Designing an antibody against a RelE/ParE family toxin

The surface our binder covers is mostly helical: one face of a helix near the target's N-terminus, the short stretch leading into it, and part of a neighbouring helix. The target is a RelE/ParE family toxin from a type II toxin-antitoxin system of Pseudomonadota, and the binder is an antibody Fv.

Target: MTRSVEFKPAAQGDIAVAFAWYEAQRTGLGAEFLRAIATARDQLAHSADRYPVTRGVFRWIKLRRFPYALHFDIVADGVRVHACLHFRQSPTRWPGA

Starting design: VH: EVQLVESGGGLVQPGGSLRLSCAASGFTYDDPNPHWVRQAPGKGLEWVASIASFLRAISYADSVKGRFTISADTSKNTAYLQMNSLRAEDTAVYYCARQKGISDTYWGQGTLVTVSS VL: DIQMTQSPSSLSASVGDRVTITCRASQSILYLAAWYQQKPGKAPKLLIYSTSKDNSGVPSRFSGSRSGTDFTLTISSLQPEDFATYYCQQTHLFPLTFGQGTKVEIK

In silico complex, binder last:
């Protein structure tokens, strides 16, 4: 059974900012970043409970090839993605901080 | 130079339809997250709709759900707002907003929609 | 839905004054508040995002802060170009919501 995965407004904004930055570095690099997001979304749909809780109810999954993580929680039969943060960003920006 | 140009506003009777467009120029890549925000004359800002094209995630304000449809054509770098079953309370200037870079949010000049008998 | 209750609705101030505008969220929005400036006939302009982060090109006299669900925009020394209407916005949950606005007028 798969879970629905919902990206909350802040997460959508985080992804758009990262996309724009990568695309400005090289045409097509933003598309590669979005494919890494899609892969992580699929992993969360199938296996979100494999990722341990790290703060309150929040968990995170590392993106392939990119130094970003999706921060999420699990509710009922769904996953809510709250943020997409670079590893070097302050922990005070993590959900639940 | 980056520009957003809204078009498609005008005068329409209650129950009518309009399609707003937001054409972007000067962008070197697709903006994945167009937004529509409206402002009634003399009033504050009201978020209307957002689309995250890659995520296929669409959200609407309750006041427009079922009547308005947001969409985007990434090949034309254009966002749309199809407005059906228009009501007098939909009278507003409609802005589109698109994000470029970390701290840059670009807004169009707005297009006026007037719904009146 | 998250309501953003902005106060005051208007204020009069002189050039050089310190101006404070507050916005209270009806529930937790974490740090996810933004502030916009709008002049008559113009589109809104983003000033502050994520509570306290300055948007590109925003003068240093603009700052933002948070205490729980209370968010504050401060203009440390008001300038002639700062007479405008200011809006807060929460970006935590859909539907995205704005405060009702604060009109800053010349005294």
């Amino acid at each position: 059974m798969t879970r629905s995965v919902e990206f909350k407004p802040a997460a959508q904004g985080d992804i758009a900012v990262a996309f724009a930055w990568y695309e400005a570095q090289r045409t097509g690099l933003g598309a590669e970043f979005l494919r890494a997001i899609a892969t992580a979304r699929d992993q969360l749909a199938h296996s979100a409970d494999r990722y341990p809780v790290t703060r309150g109810v929040f968990r995170w999954i590392k993106l392939r090839r990119f130094p970003y993580a999706l921060h999420f929680d699990i509710v009922a039969d769904g996953v809510r993605v709250h943020a997409c943060l670079h590893f070097r960003q302050s922990p005070t920006r993590w959900p639940g901080a | 130079e980056v520009q957003l140009v809204e078009s498609g506003g005008g005068l329409v009777q209650p129950g009518g339809s309009l399609r707003l467009s937001c054409a972007a120029s000067g962008f070197t890549y697709d903006d994945p997250n167009p937004h529509w925000v409206r402002q009634a004359p003399g009033k504050g800002l009201e978020w209307v709709a957002s689309i995250a094209s890659f995520l296929r995630a669409i959200s609407y304000a309750d006041s427009v759900k079922g009547r308005f449809t947001i969409s985007a054509d990434t090949s034309k770098n254009t966002a749309y707002l199809q407005m059906n079953s228009l009501r007098a309370e939909d009278t507003a200037v409609y802005y589109c907003a698109r994000q470029k870079g970390i701290s840059d949010t670009y807004w169009g000049q707005g297009t006026l929609v007037t719904v009146s008998s | 839905d998250i309501q953003m209750t902005q106060s005051p609705s208007s204020l009069s101030a002189s050039v050089g004054d310190r101006v404070t505008i507050t916005c209270r969220a009806s529930q937790s929005i974490l740090y996810l508040a933004a502030w916009y400036q709008q002049k008559p006939g113009k589109a809104p302009k983003l000033l502050i995002y994520s509570t306290s982060k300055d948007n590109s090109g925003v003068p240093s006299r603009f700052s933002g802060s948070r205490s729980g669900t209370d968010f504050t925009l401060t203009i440390s020394s008001l300038q002639p170009e700062d007479f405008a209407t200011y809006y807060c916005q929460q970006t935590h949950l859909f539907p995205l919501t704005f405060g009702q606005g604060t009109k800053v007028e010349i005294k």

Every structure and verdict here comes from computation, with no affinity measured. Numbering is sequential along each chain. Binder residues are marked heavy or light, and unmarked residues are the target's. Each mutant is made from, and compared with, the working design, our best so far.

If we make heavy F54I, heavy A57L and heavy I102Y together, would you call the result a stronger or weaker binder?

Prediction: weaker. Heavy F54 in CDR-H2 rests on L34, heavy A57 grazes Q12, and heavy I102 in CDR-H3 lies against V17. The mutant cannot be placed reliably on the target, and we cannot tell which change is responsible.

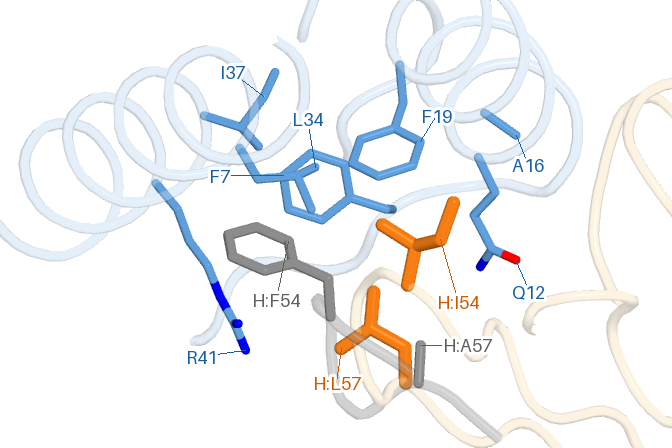
Heavy F54I and A57L near Q12, L34 and I37, with old side chains gray, new ones orange and target residues blue. Here and below, any dashes link polar atoms that lie close in one sampled model; the text counts only contacts that most of the models share.

What happens to binding in the heavy N33F mutant?

Prediction: it likely stays put. This CDR-H1 position trades a hydrogen bond to the Q12 backbone for packing on A16. Heavy F54 gains a backbone hydrogen bond to R41, while heavy P32 leaves A16 and heavy A52 leaves Q12. Gains and losses seem to cancel, and we keep the starting design.

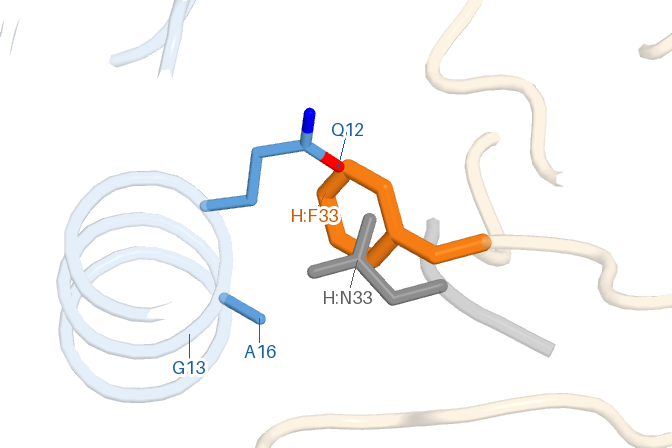
Heavy N33F with Q12, G13 and A16.

Is there any binding benefit from heavy Y29L?

Prediction: none, it is a liability. Heavy Y29, in CDR-H1, lies across A20 and E23. With leucine no dependable pose emerges, perhaps because it lacks the ring's reach and flat face.

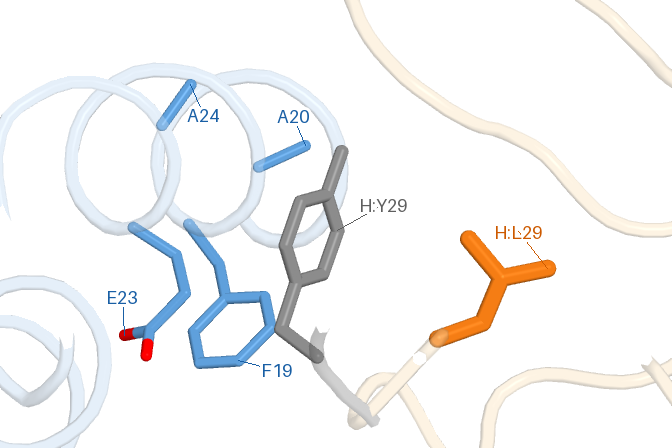
Heavy Y29L with F19, A20, E23 and A24.

Does the heavy Y29M mutant bind more tightly than the working design?

Prediction: no, binding is weaker. Methionine is long and flexible, yet it too leaves the pose uncertain. Hydrophobicity alone apparently cannot replace tyrosine over A20 and E23.

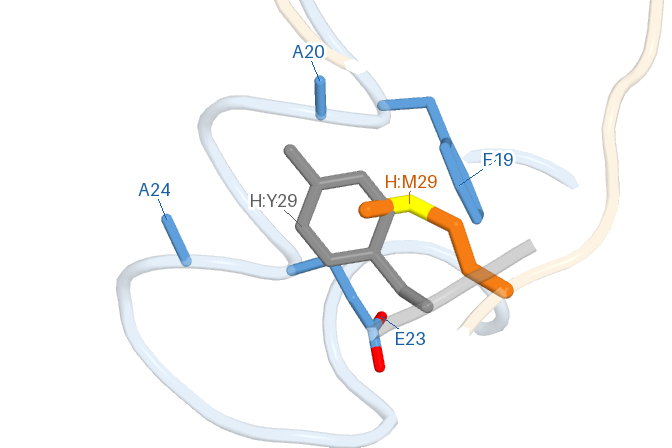
Heavy Y29M with F19, A20, E23 and A24.

Does combining heavy A52Y, heavy G101Q and light F94Y favour binding or disfavour it?

Prediction: it disfavours it. Heavy A52 sits against Q12, heavy G101 brushes V17, and light F94 in CDR-L3 covers P9 and Q12. Each replacement is larger, so crowding is plausible, though the mutant has no trustworthy pose in which to check.

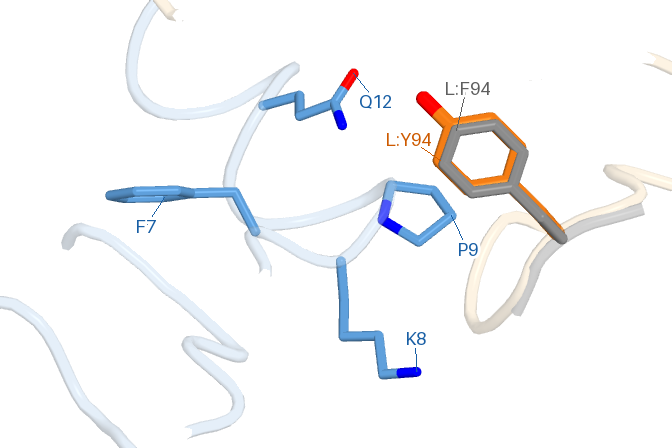
Light F94Y with F7, K8, P9 and Q12.

Would you expect heavy Q99R, light L32A and light F94G together to loosen the binder's hold?

Prediction: yes, it loosens. Heavy Q99 only skims G13 and V17, and arginine adds bulk and charge there. The light mutations strip away side chains that cover A10, P9 and Q12. Any of these could explain why the mutant finds no settled position.

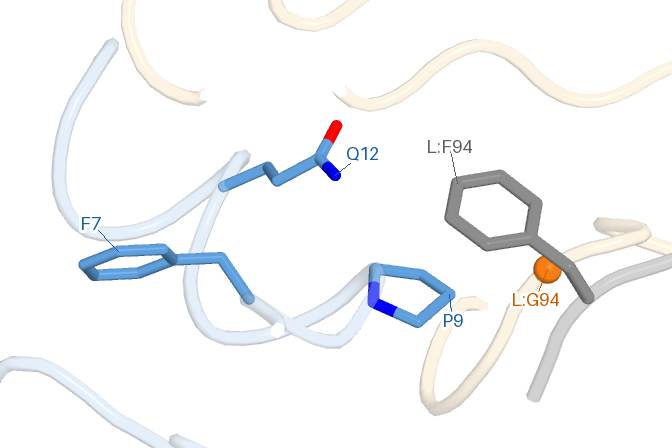
Light F94G with F7, P9 and Q12.

Would light L96F give a stronger or weaker binder?

Prediction: weaker. Light L96, in CDR-L3, nestles against P9. Rings often pack well on proline, but here the docking becomes uncertain, suggesting too little room for one.

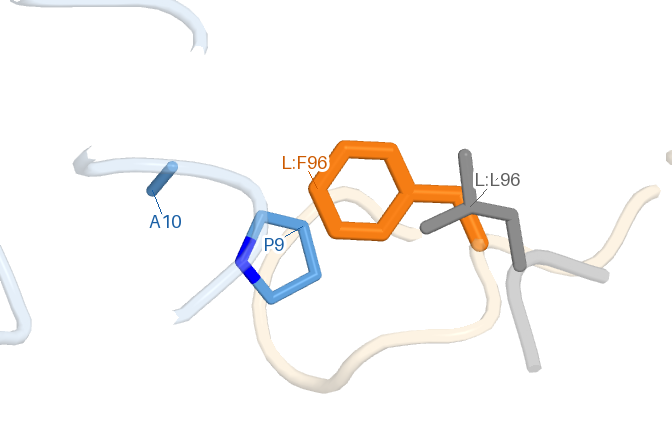
Light L96F with P9 and A10.

What happens to binding with heavy I102Y on its own?

Prediction: it likely goes up. Isoleucine offers only packing on V17. Tyrosine keeps that, packs on D14 as well, and hydrogen-bonds to D14 and R93. A ring with a polar tip seems well suited to a hydrophobic spot bordered by charges. This becomes the working design, and the loss in our first mutant now points toward its other mutations.

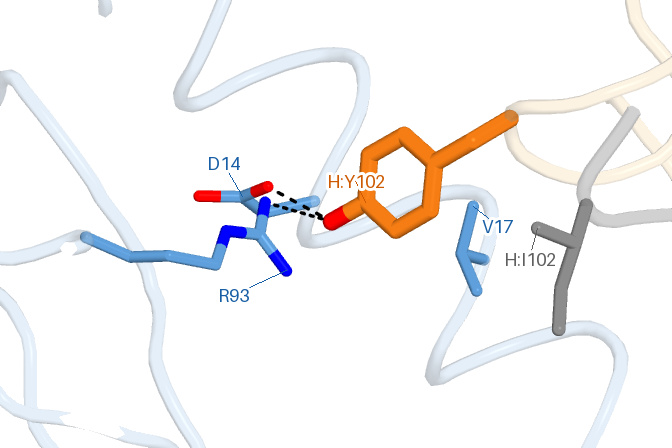
Heavy I102Y with D14, V17 and R93.

Do we get any benefit from heavy N33G, heavy F54Q and light F94Y together?

Prediction: none, they are a severe liability. Glycine removes the side chain that bonds to the Q12 backbone, glutamine puts a polar group by L34, and tyrosine adds a hydroxyl near P9. With no credible pose, we cannot divide the blame.

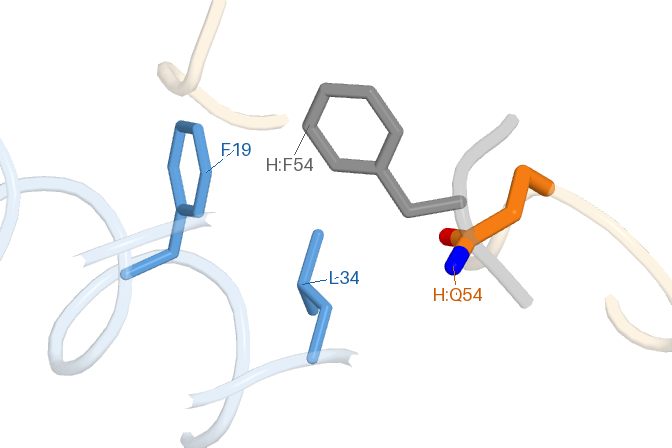
Heavy F54Q with F19 and L34.

Does heavy F54I alone bind more tightly than the working design?

Prediction: no, binding is far weaker, and the pose becomes unreliable. Isoleucine is hydrophobic too, but shorter and branched near the backbone. The surface around L34 probably needs the breadth of a ring.

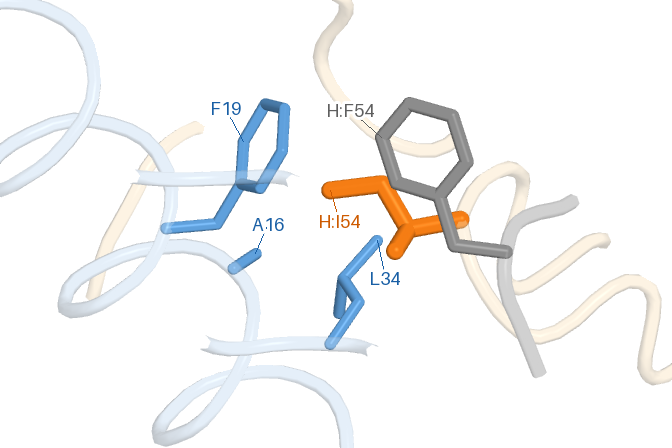
Heavy F54I with A16, F19 and L34.

Do heavy Y29W, heavy Y102F and light L96Y together favour binding or disfavour it?

Prediction: they strongly disfavour it. Tryptophan enlarges a ring that now rests on F19 and E23, phenylalanine lacks the hydroxyl for bonding to D14 and R93, and tyrosine adds bulk at P9. No convincing complex results, and none of these effects is isolated.

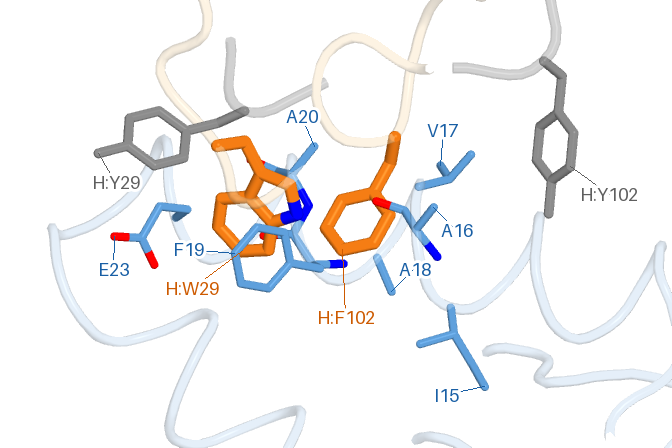
Heavy Y102F and Y29W with V17, F19, A20 and E23.

Would you expect heavy N33Y, heavy G101R and heavy Y102N to loosen the hold?

Prediction: yes, greatly. Larger side chains arrive beside Q12 and V17, while asparagine gives up the ring lying on D14 and V17. Crowding or lost packing could be at work, but the pose is too doubtful to say.

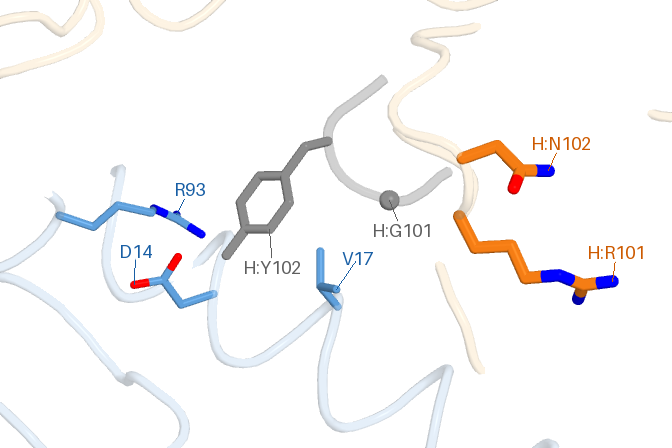
Heavy Y102N and G101R with D14, V17 and R93.

If we make heavy D31N, is the binder stronger or weaker?

Prediction: neither, it is comparable. Heavy D31 in CDR-H1 has no lasting contact, and asparagine merely brushes A16. Heavy Y29 picks up A24, while heavy Y102 loses its hydrogen bond to D14. The charge here seems to matter little, and the working design stays.

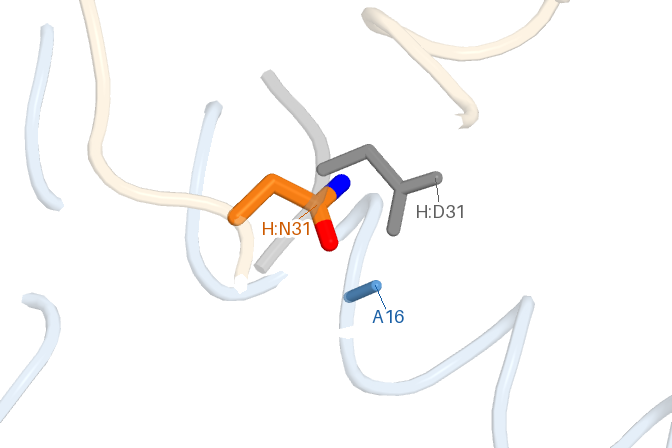
Heavy D31N with A16.

What happens to binding in the heavy Y102K mutant?

Prediction: it likely drops sharply. Lysine could in principle pair with D14, but no secure pose appears. It lacks a ring to lay on V17, and its positive charge may be unwelcome near R93.

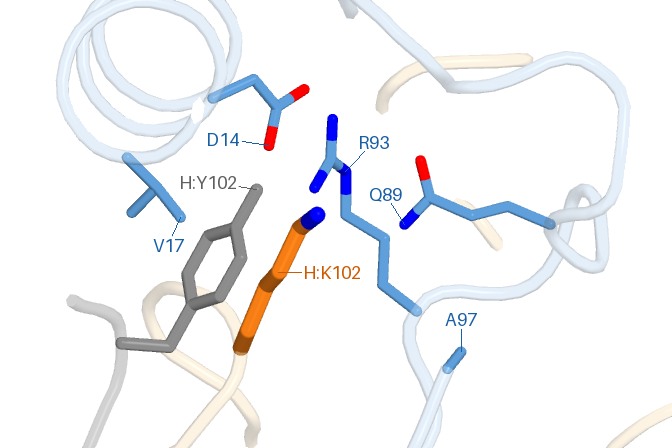
Heavy Y102K with D14, V17 and R93.

Is there any binding benefit from light L93D?

Prediction: yes, there is a benefit. Leucine at this CDR-L3 position simply packs on K8. Aspartate keeps that contact and adds a salt bridge to it, which apparently outweighs approaching the similarly charged E6. We carry light D93 forward alongside heavy Y102.

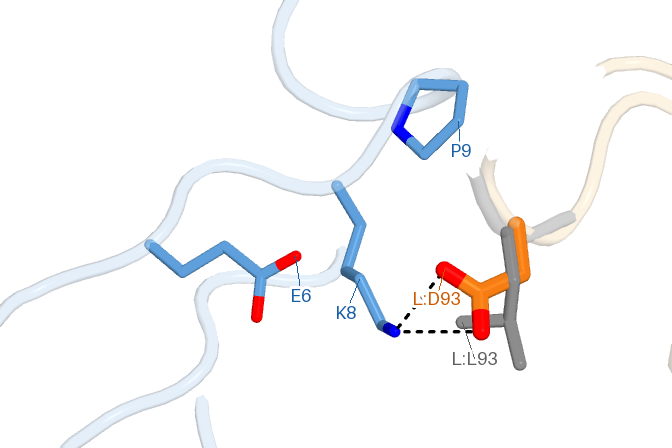
Light L93D with E6, K8 and P9.

Does a mutant with heavy D31N, heavy N33F and heavy I58T bind more tightly than the working design?

Prediction: yes, it binds more tightly. Heavy positions 31 and 58 make no lasting contact before or after. Heavy F33 exchanges the Q12 backbone bond for packing on I15 and A16, heavy P32 gains F19 and L34, and heavy F54 reaches I37. Heavy L55 leaves I15, and light D93 is no longer close to E6.

Broader hydrophobic packing across the helices may explain the gain. But heavy N33F and D31N were each neutral in earlier designs, and heavy I58T is untested alone, so no single mutation earns the credit. All three enter the working design.

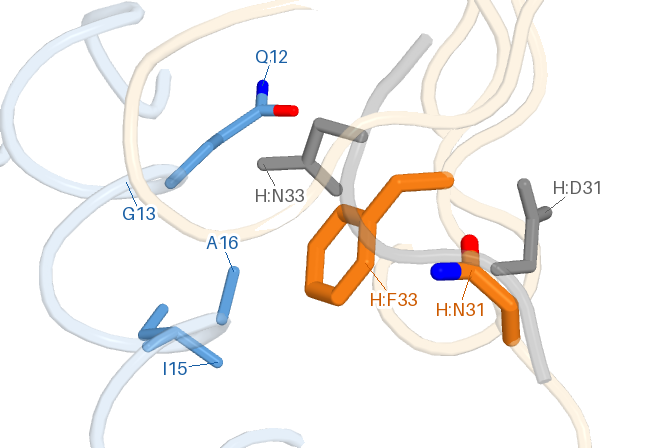
Heavy N33F and D31N with Q12, G13, I15 and A16.

In this setting, does heavy F54I favour binding or disfavour it?

Prediction: it disfavours it. Phenylalanine spans I15, L34 and I37, whereas isoleucine keeps only L34, and heavy P32 loses F19 and L34. New packing by heavy L55 on I15 and heavy R56 on R41 evidently does not compensate. Again the ring seems to matter, and we keep it.

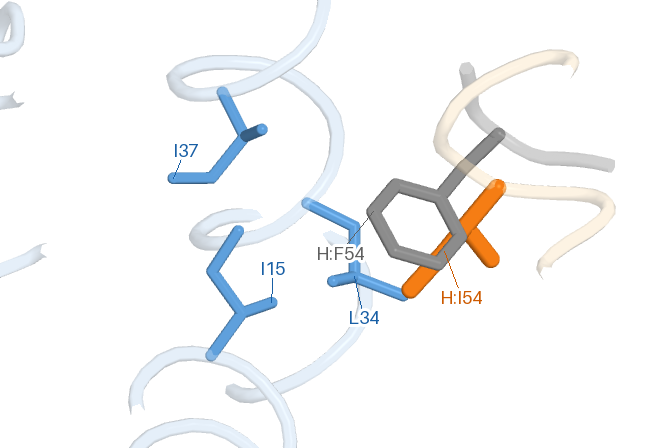
Heavy F54I with I15, L34 and I37.

The best design overall therefore carries heavy D31N, N33F, I58T and I102Y with light L93D. It is predicted to bind far better than the start, with moderate confidence in the modelled interface.

Final design: VH: EVQLVESGGGLVQPGGSLRLSCAASGFTYDNPFPHWVRQAPGKGLEWVASIASFLRATSYADSVKGRFTISADTSKNTAYLQMNSLRAEDTAVYYCARQKGYSDTYWGQGTLVTVSS VL: DIQMTQSPSSLSASVGDRVTITCRASQSILYLAAWYQQKPGKAPKLLIYSTSKDNSGVPSRFSGSRSGTDFTLTISSLQPEDFATYYCQQTHDFPLTFGQGTKVEIK

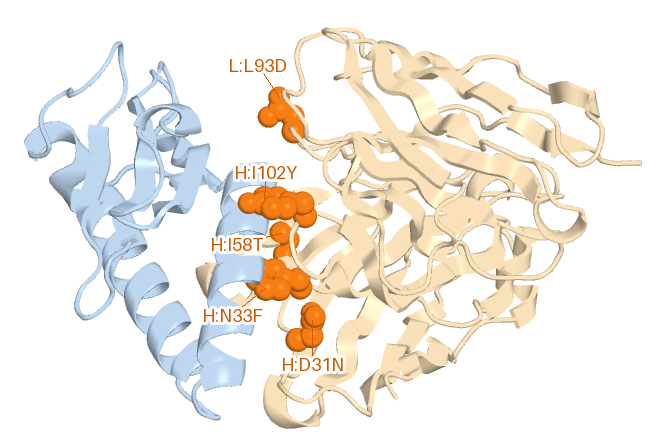
The whole final complex, with the target pale blue, the binder pale orange and side chains that differ from the start as orange spheres.

So what does this target want? The predictions favour broad hydrophobic cover of I15, A16, F19, L34 and I37, supplied by heavy F54 together with heavy P32 and F33. They favour tyrosine at heavy 29, across F19, A20 and E23, and at heavy 102, where the ring covers G13, D14 and V17 and the side chain hydrogen-bonds to D14.

Near the N-terminus, they favour aspartate at light 93 to pair with K8, and leucine at light 96 against P9. Light F94 on P9, light L32 on A10, heavy L55 on F7 and the salt bridge from heavy R56 to D42 also contribute contacts, though none is tested in isolation.

The predictions argue against leucine or methionine at heavy 29, isoleucine at heavy 54, lysine at heavy 102 and phenylalanine at light 96. Side-chain shape appears to count as much as hydrophobicity, and a charge should suit the neighbours of its partner as well as the partner itself.